User: The site on this DUF3365 domain-containing protein mixes greasy side chains with charged ones, so a binder must bury nonpolar surface without stranding charges away from water. I have a 68-residue minibinder for it.

Target: MLKGVMTGLLFGCLAASPAMAQDMEALKGEAKNVMMKFGGALKGELKAGMEAGGPVNAIGVCNEKAPAIAAKVSGETGWTVRRTSHKLRNPASAPDALEQKVLQTFLDRIAKGEAAADLAFATVVEENGKKTFRFIKAIPTEELCLNCHGEKLNPEVVAKLDKVYPGDKARGFKPGEMRGVFTLSKPL

Starting binder: SSFSSEFIDEMIDLAVRLFEAAFFADDDDGDASKEYKELMKEFEEKAEEAGNEEAKLLFIALLAFFIQ

Predicted starting complex, target first:
Amino acid sequence: MLKGVMTGLLFGCLAASPAMAQDMEALKGEAKNVMMKFGGALKGELKAGMEAGGPVNAIGVCNEKAPAIAAKVSGETGWTVRRTSHKLRNPASAPDALEQKVLQTFLDRIAKGEAAADLAFATVVEENGKKTFRFIKAIPTEELCLNCHGEKLNPEVVAKLDKVYPGDKARGFKPGEMRGVFTLSKPL
Amino acid sequence: SSFSSEFIDEMIDLAVRLFEAAFFADDDDGDASKEYKELMKEFEEKAEEAGNEEAKLLFIALLAFFIQ
């Protein structure tokens, strides 16, 4: 099923022309631009949070603002931008059937030695006669906390993380693991 | 110790660039994957140069944002 981006072009396989391949690349480019808009909005909120109350405040502000940023970007671009994971705390973010399969595929590839940061999946699905482009990008866990080292996390940070992210999923990841995915969609 | 405004701006810029590079990295884009690794190395070096506590907090702010 997940044999790479090219095998996901189900409808139009008899018309698998260069123009169809270029449409997929254009849609992937749009997805990247959507995430650049998300990153730009994130930068503004991080700066404002740092200036208002330092790094501990920035954690809370960014957590509180992330849904609004995603909604604003989605409204401006016509895309849906979400996050989901194989290790959920919030059931409202549960993965759909495609996302579950992709999450498992990414986990299997990581177990075989691929870097989480290199993992993405794109396809076109059809539901109720309407086509939707889906783009799913892995969110890596980095070793920086371990490399910043030999130190315990600041207790104030731990208290904030425990408050905004109850449970241990955010702190239990190891370097190289996937925390979850960004999952974007656009009606075609 | 408190950090200068310039250092905070630099670290946030690196964090956002790291986020964007991670999103652009995939099997088909080796340049984005290389940029991600170079930015991660730069982020780690600056965090160590500045001392561990506030640089860790900035990195944790980035992680907390992307964990959702």
């Amino acid at each position: 099923m997940l044999k790479g981006v090219m095998t996901g072009l189900l409808f139009g396989c008899l018309a698998a022309s260069p123009a169809m391949a270029q449409d997929m690349e254009a849609l992937k480019g749009e997805a990247k631009n959507v995430m650049m808009k998300f990153g730009g909005a994130l930068k503004g909120e991080l700066k404002a949070g740092m200036e208002a109350g330092g790094p501990v405040n920035a954690i809370g502000v960014c957590n509180e603002k992330a849904p609004a940023i995603a909604a604003k970007v989605s409204g401006e671009t016509g895309w849906t931008v979400r996050r989901t994971s194989h290790k959920l705390r919030n059931p409202a973010s549960a993965p759909d059937a495609l996302e579950q399969k992709v999450l498992q595929t990414f986990l299997d590839r990581i177990a075989k030695g691929e870097a989480a940061a290199d993992l993405a999946f794109a396809t076109v699905v059809e539901e109720n006669g309407k086509k939707t482009f889906r783009f799913i990008k892995a969110i890596p866990t980095e070793e920086l906390c371990l490399n910043c080292h030999g130190e315990k996390l600041n207790p104030e940070v731990v208290a904030k993380l425990d408050k905004v992210y109850p449970g241990d999923k955010a702190r239990g990841f190891k370097p190289g693991e996937m925390r979850g995915v960004f999952t974007l969609s656009k009606p075609l | 110790s408190s950090f200068s405004s310039e250092f905070i701006d630099e670290m946030i810029d690196l964090a956002v660039r790291l986020f964007e590079a991670a999103f652009f990295a995939d099997d088909d884009d080796g340049d984005a994957s290389k940029e991600y690794k170079e930015l991660m190395k730069e982020f780690e070096e600056k965090a160590e140069e500045a001392g561990n506590e506030e640089a860790k907090l900035l990195f944790i702010a980035l992680l907390a944002f992307f964990i959702q």

Advisor: The structures and binding effects here are all computed, and only experiments could confirm them. In the starting model, binder helix 1 lies along the target helix bearing K32, M35 and K43, helix 2 reaches target E142, and helix 3 meets target I59 and L161.

User: Determine whether the F23Y, M40N, N52W variant retains, exceeds or falls short of the starting binding.

Advisor: It is predicted to fall short. Binder F23 originally nestles among target M35, F135, F182 and L184, M40 touches target E142, and N52 has no steady partner. Burying a hydroxyl at position 23 may be costly, but the variant cannot be placed reliably, so the cause is uncertain.

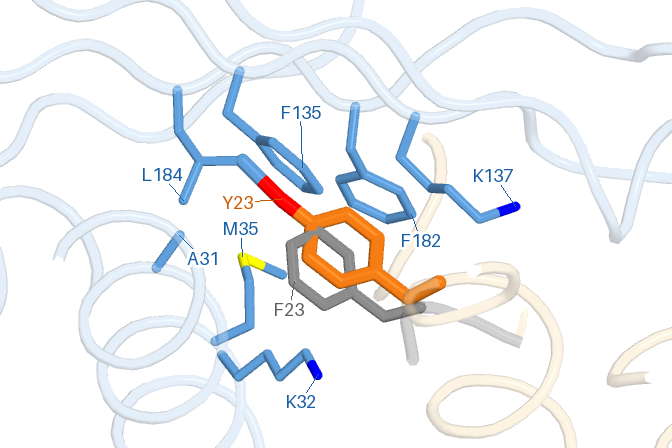
F23Y, with the old side chain gray and the new one orange, among target residues including M35, F135 and F182 in blue. Here and below, any dashes link polar atoms that lie close in one sampled model; the description keeps to bonds found in a majority of the models.

User: Would one anticipate weaker binding with A22K, F24D and E48D?

Advisor: Yes, weaker binding is predicted. Binder A22 hydrogen-bonds through its backbone to target K137, F24 rests against target K32 and M36, and E48 grazes target H149. No dependable pose emerges for the variant, so charge repulsion at 22 and lost ring packing at 24 are only possibilities.

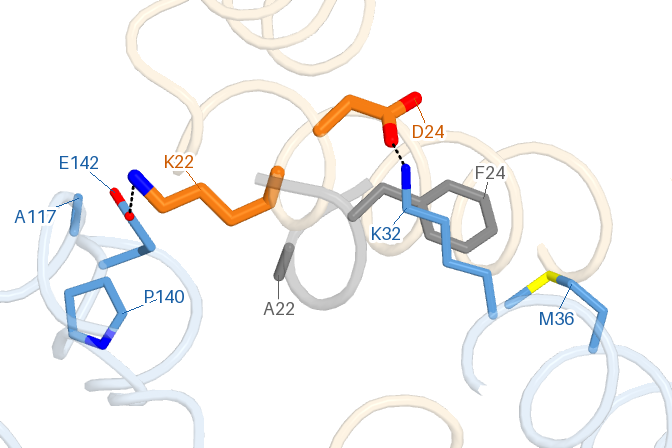
A22K and F24D near target K32, M36 and P140.

User: Is this binder improved by K56E and F59Y?

Advisor: It appears so in the prediction, making this the best design so far. Where K56 hardly reaches the target, E56 lies against target L153, N154 and V157 and hydrogen-bonds to the N154 backbone. Binder position 59 trades contact with target C145 for packing and a hydrogen bond at target H149. The new polar contacts may help, but the pose shifts, and neither substitution is tested alone.

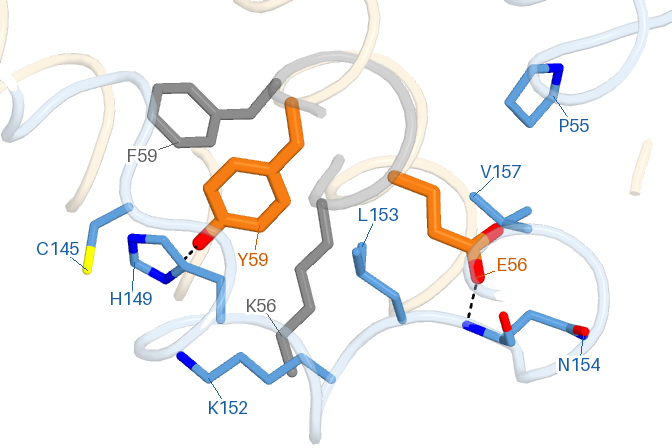
K56E and F59Y with target H149, L153, N154 and V157.

User: Is adding A22Y, G30P and L63M bad news for binding?

Advisor: Neither good nor bad, by prediction, so the variant is set aside. Binder Y22 spreads over target A117, P140 and F182 and hydrogen-bonds to the target A138 backbone. Position 63 exchanges target L144, L146 and L161 for Y165, while position 30 stays unengaged. Gains and losses may cancel.

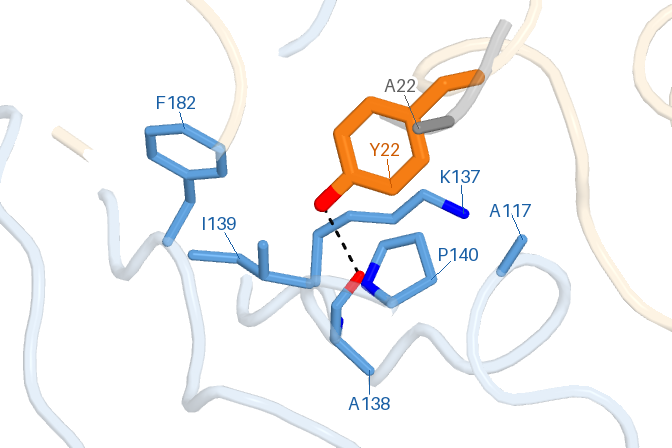
A22Y beside target A117, A138, P140 and F182.

User: Does V16E with A22Y and F23L retain, exceed or fall short of the best design so far?

Advisor: It exceeds it in predicted binding, and all three carry forward. Binder E16 keeps valine's packing against target K43 and adds a salt bridge. Y22 again covers far more than alanine and bonds to the target A138 backbone. L23 gives up target F135 and F182, settling against target M35 and M36. The smaller residue may suit its bulky new neighbour, though the credit cannot be divided.

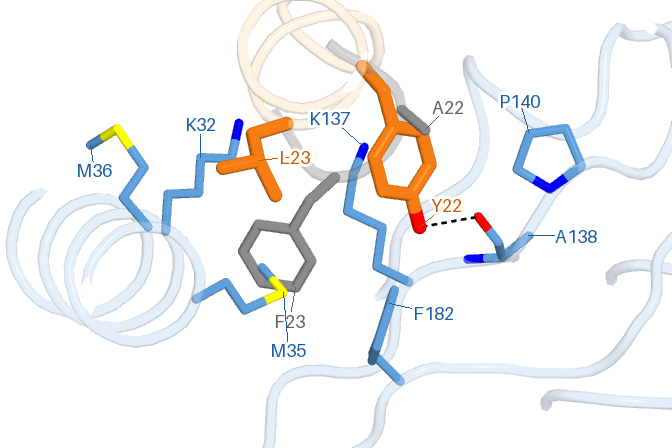
F23L and A22Y with target M35, M36, K137 and F182.

User: Would one anticipate the I12F, E16D, A25K, E56Y variant to bind less well?

Advisor: Yes, weaker binding is expected. Binder Y56 keeps target L153 but loses N154 and V157, and K25 loses alanine's contact with target A117. F12 and D16 keep their partners, including the D16 salt bridge to target K43. However, the pose shifts and binder D13 loses its own bridge to that lysine, so the damage may be distributed.

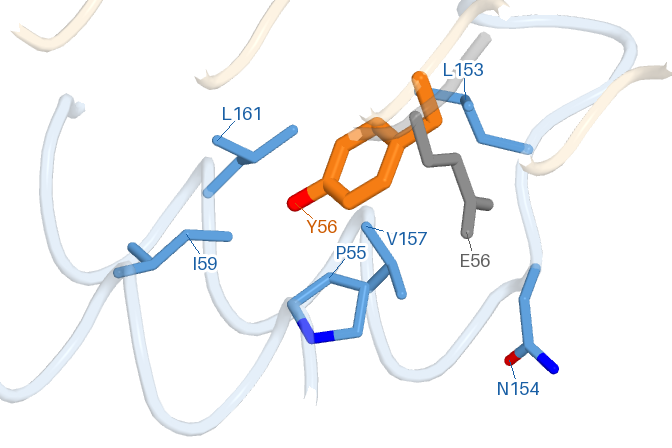
E56Y near target L153, N154 and V157.

User: Is the binder improved by I8M, Y22H, M40Y and E56D?

Advisor: It appears not; predicted binding worsens. Binder H22 preserves tyrosine's hydrogen bonds but no longer reaches target F182. The shorter D56 likewise keeps its hydrogen bond but loses target L153, and M8 loses target E51. Y40 gains target E142 and E143. One inference is that hydrogen bonds alone cannot replace the surrounding packing.

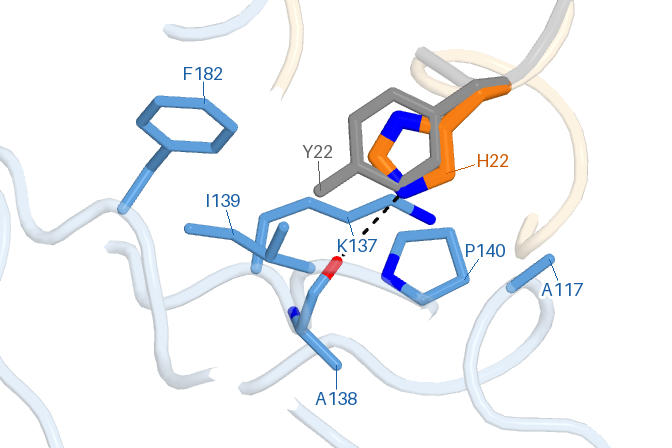
Y22H with target K137, A138, P140 and F182.

User: Are E44R, I67F and Q68N bad news?

Advisor: No, computed binding is about the same, and they are not kept. Binder R44 forms a salt bridge with target E143, where glutamate only brushes target H149. F67 gains target I139 but stops packing against target Y165, while N68 keeps glutamine's hydrogen bond to that tyrosine. An added salt bridge evidently need not bring a net gain.

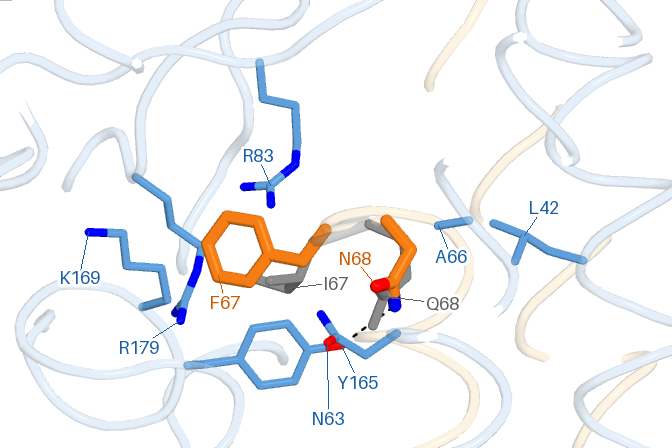
Q68N and I67F near target L42, R83, Y165 and R179.

User: Determine how D9P, Y59K, I60L and F66M together compare with the best design so far.

Advisor: They fall far short in predicted binding. Binder P9 loses the salt bridge to target K47, and proline can disturb a helix. K59 keeps only target L144 from a patch that includes L146, L161 and A170. L60 loses target M50 and L161, and M66 loosens phenylalanine's hold on target I139 and P140. Lost nonpolar packing plausibly contributes.

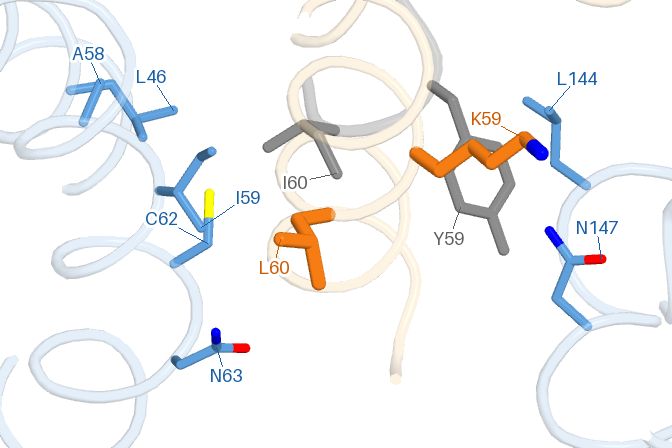
I60L and Y59K with target I59, C62 and L144.

User: Would one anticipate weaker binding from S5H, E16S, S33T and N52I?

Advisor: Yes, much weaker binding is predicted. Binder S16 offers target K43 a hydrogen bond in place of a salt bridge, and binder D13 also loses its bridge there as the pose shifts. H5 and T33 keep their hydrogen bonds, and I52 has no steady partner. Leaving that lysine without a countercharge is a plausible cause, though not an isolated one.

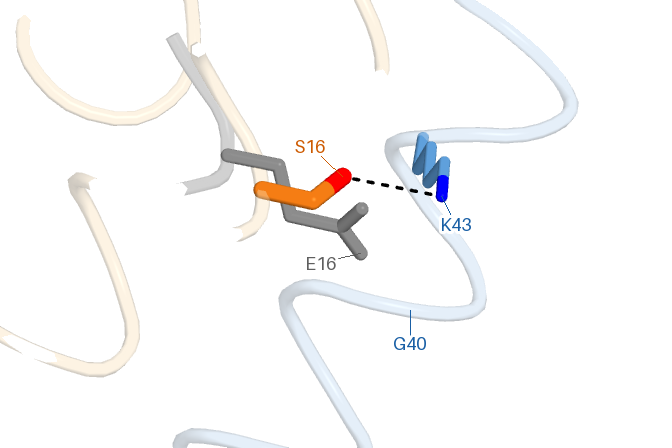
E16S beside target G40 and K43.

User: Is the binder improved by F43L, E44H and A64Q?

Advisor: It appears so in the model, and this becomes the best design so far. Binder H44 settles against target L146, where glutamate has almost no contact, and position 64 moves from target L46 to I59. Position 43 has no steady target contact either way. The pose shifts, and binder E53 gains a salt bridge to target K160 while nearing the like-charged E156, so the benefit may lie in overall seating.

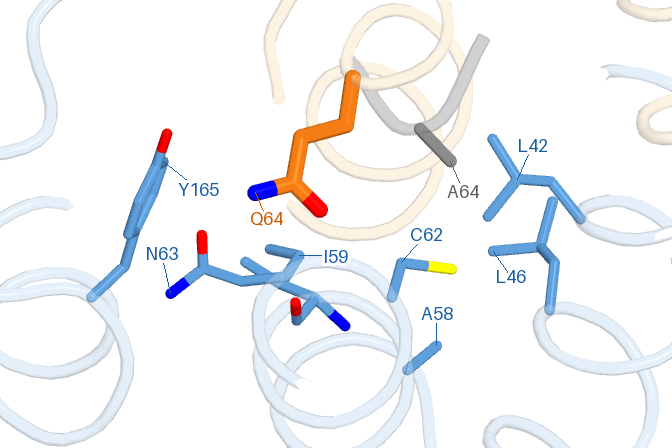
A64Q among target L46, I59 and C62.

User: Are L23V and H44Y bad news for binding?

Advisor: Neither good nor bad, as computed, so the best design so far stands. Binder V23 still meets target M35 and M36, and Y44 still meets target L146. Both positions seem to tolerate these changes in size.

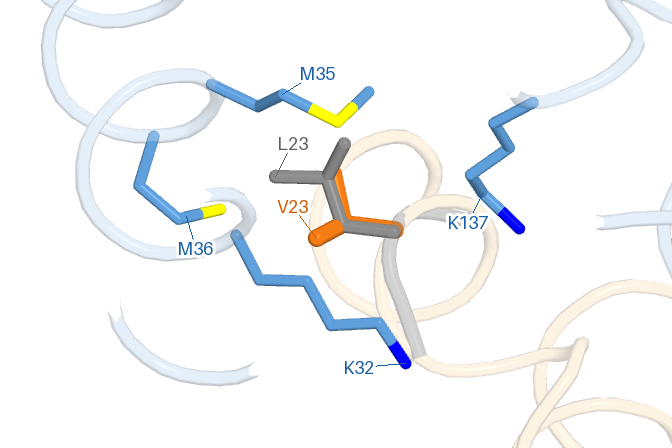
L23V with target K32, M35 and M36.

User: Does the I12Y, E54F, A55M variant retain, exceed or fall short of that binding?

Advisor: It falls short in the prediction. Binder Y12 gains a hydrogen bond to the target K47 backbone but loses isoleucine's contact with target L46. Position 54 moves from target P55 to M50, and M55 finds no steady partner. The pose shifts and binder I8 leaves target M50, suggesting that the added bulk unseats helix 1.

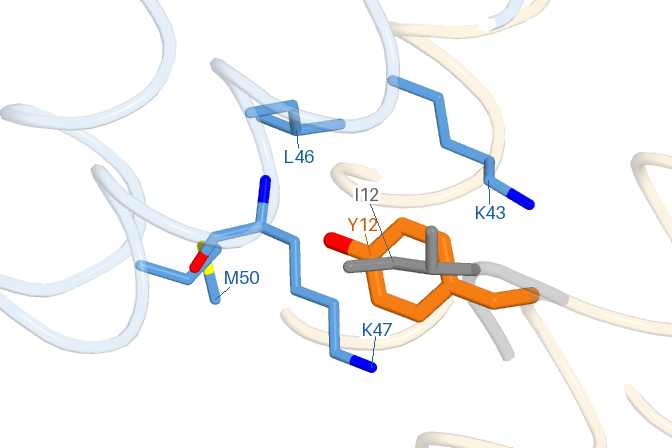
I12Y near target K43, L46, K47 and M50.

User: Would one anticipate weaker binding with L23V, E48K, E54Q and F65I?

Advisor: No, better binding is predicted, and all four are kept. Binder I65 retains phenylalanine's contacts with target L42 and L46 and adds A58, I59 and C62, suggesting that a branched aliphatic side chain fits better between these helices. V23 stays on target M35 and M36, while K48 and Q54 only skim the surface. F65I is the clearest candidate, but the change in charge could also matter.

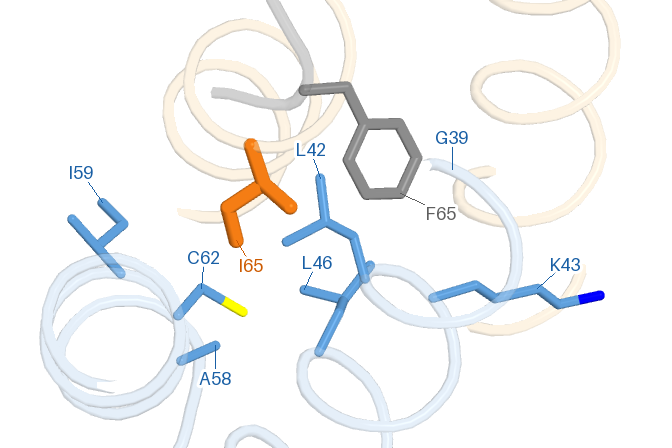
F65I among target L42, L46, A58, I59 and C62.

User: Is the binder improved by Y59H, Q64F and I67M?

Advisor: It appears not; modelled binding worsens. Binder H59 loses tyrosine's packing against target L144 and L146 and its hydrogen bond to the target E143 backbone. F64 touches target I59 but cannot make the hydrogen bond that Q64 now forms with target D168. M67 loses target P140. Any of these losses could contribute.

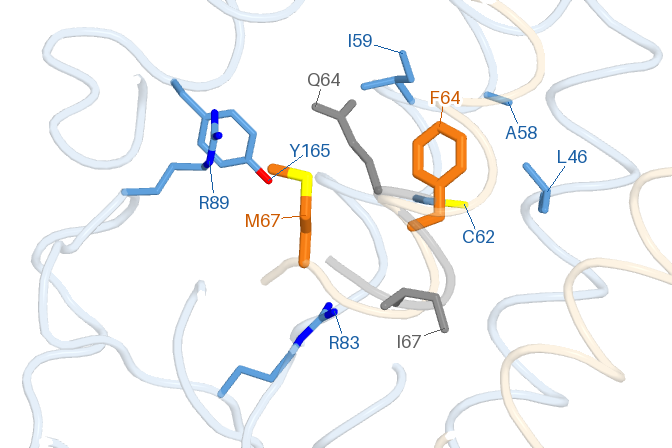
Q64F and I67M near target I59, R83 and Y165.

User: Which design is best overall?

Advisor: The one carrying V16E, A22Y, F23V, F43L, E44H, E48K, E54Q, K56E, F59Y, A64Q and F65I. It is predicted to bind far better than the start, with a confidently modelled interface.

Final binder: SSFSSEFIDEMIDLAERLFEAYVFADDDDGDASKEYKELMKELHEKAKEAGNEQAELLYIALLQIFIQ

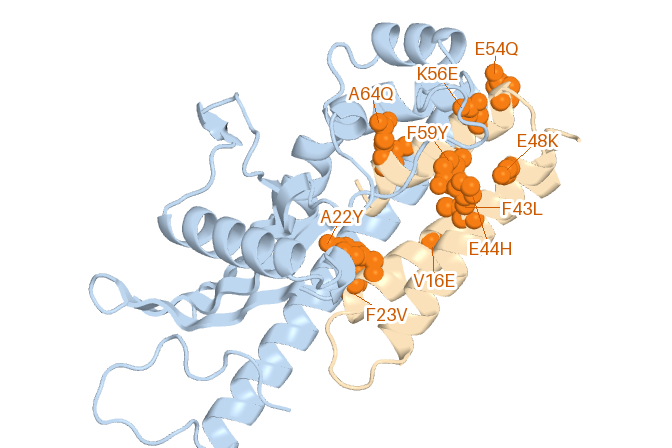
The final complex, with the target pale blue, the binder pale orange and side chains that differ from the start as orange spheres.

User: What does this target want from a binder?

Advisor: Because substitutions come in groups, these preferences are inferences. On binder helix 1, the predictions favor isoleucine at 12 against target L46, glutamate at 16 facing target K43, and tyrosine at 22 reaching both the target A138 backbone and F182. Beside that tyrosine, leucine or valine at 23 covers target M35 and M36.

On helix 2, histidine or tyrosine at 44 suits target L146. On helix 3, they favor glutamate at 56 against target V157, tyrosine at 59 on target L144 and L146, glutamine at 64 near target D168, and isoleucine at 65 between target L42 and I59.

They disfavor variants that shorten binder E16, Y22 or E56, put an aromatic ring at 12 or proline at 9, or replace Y59 with lysine or histidine. Broadly, the predictions favor polar contacts supported by close nonpolar packing.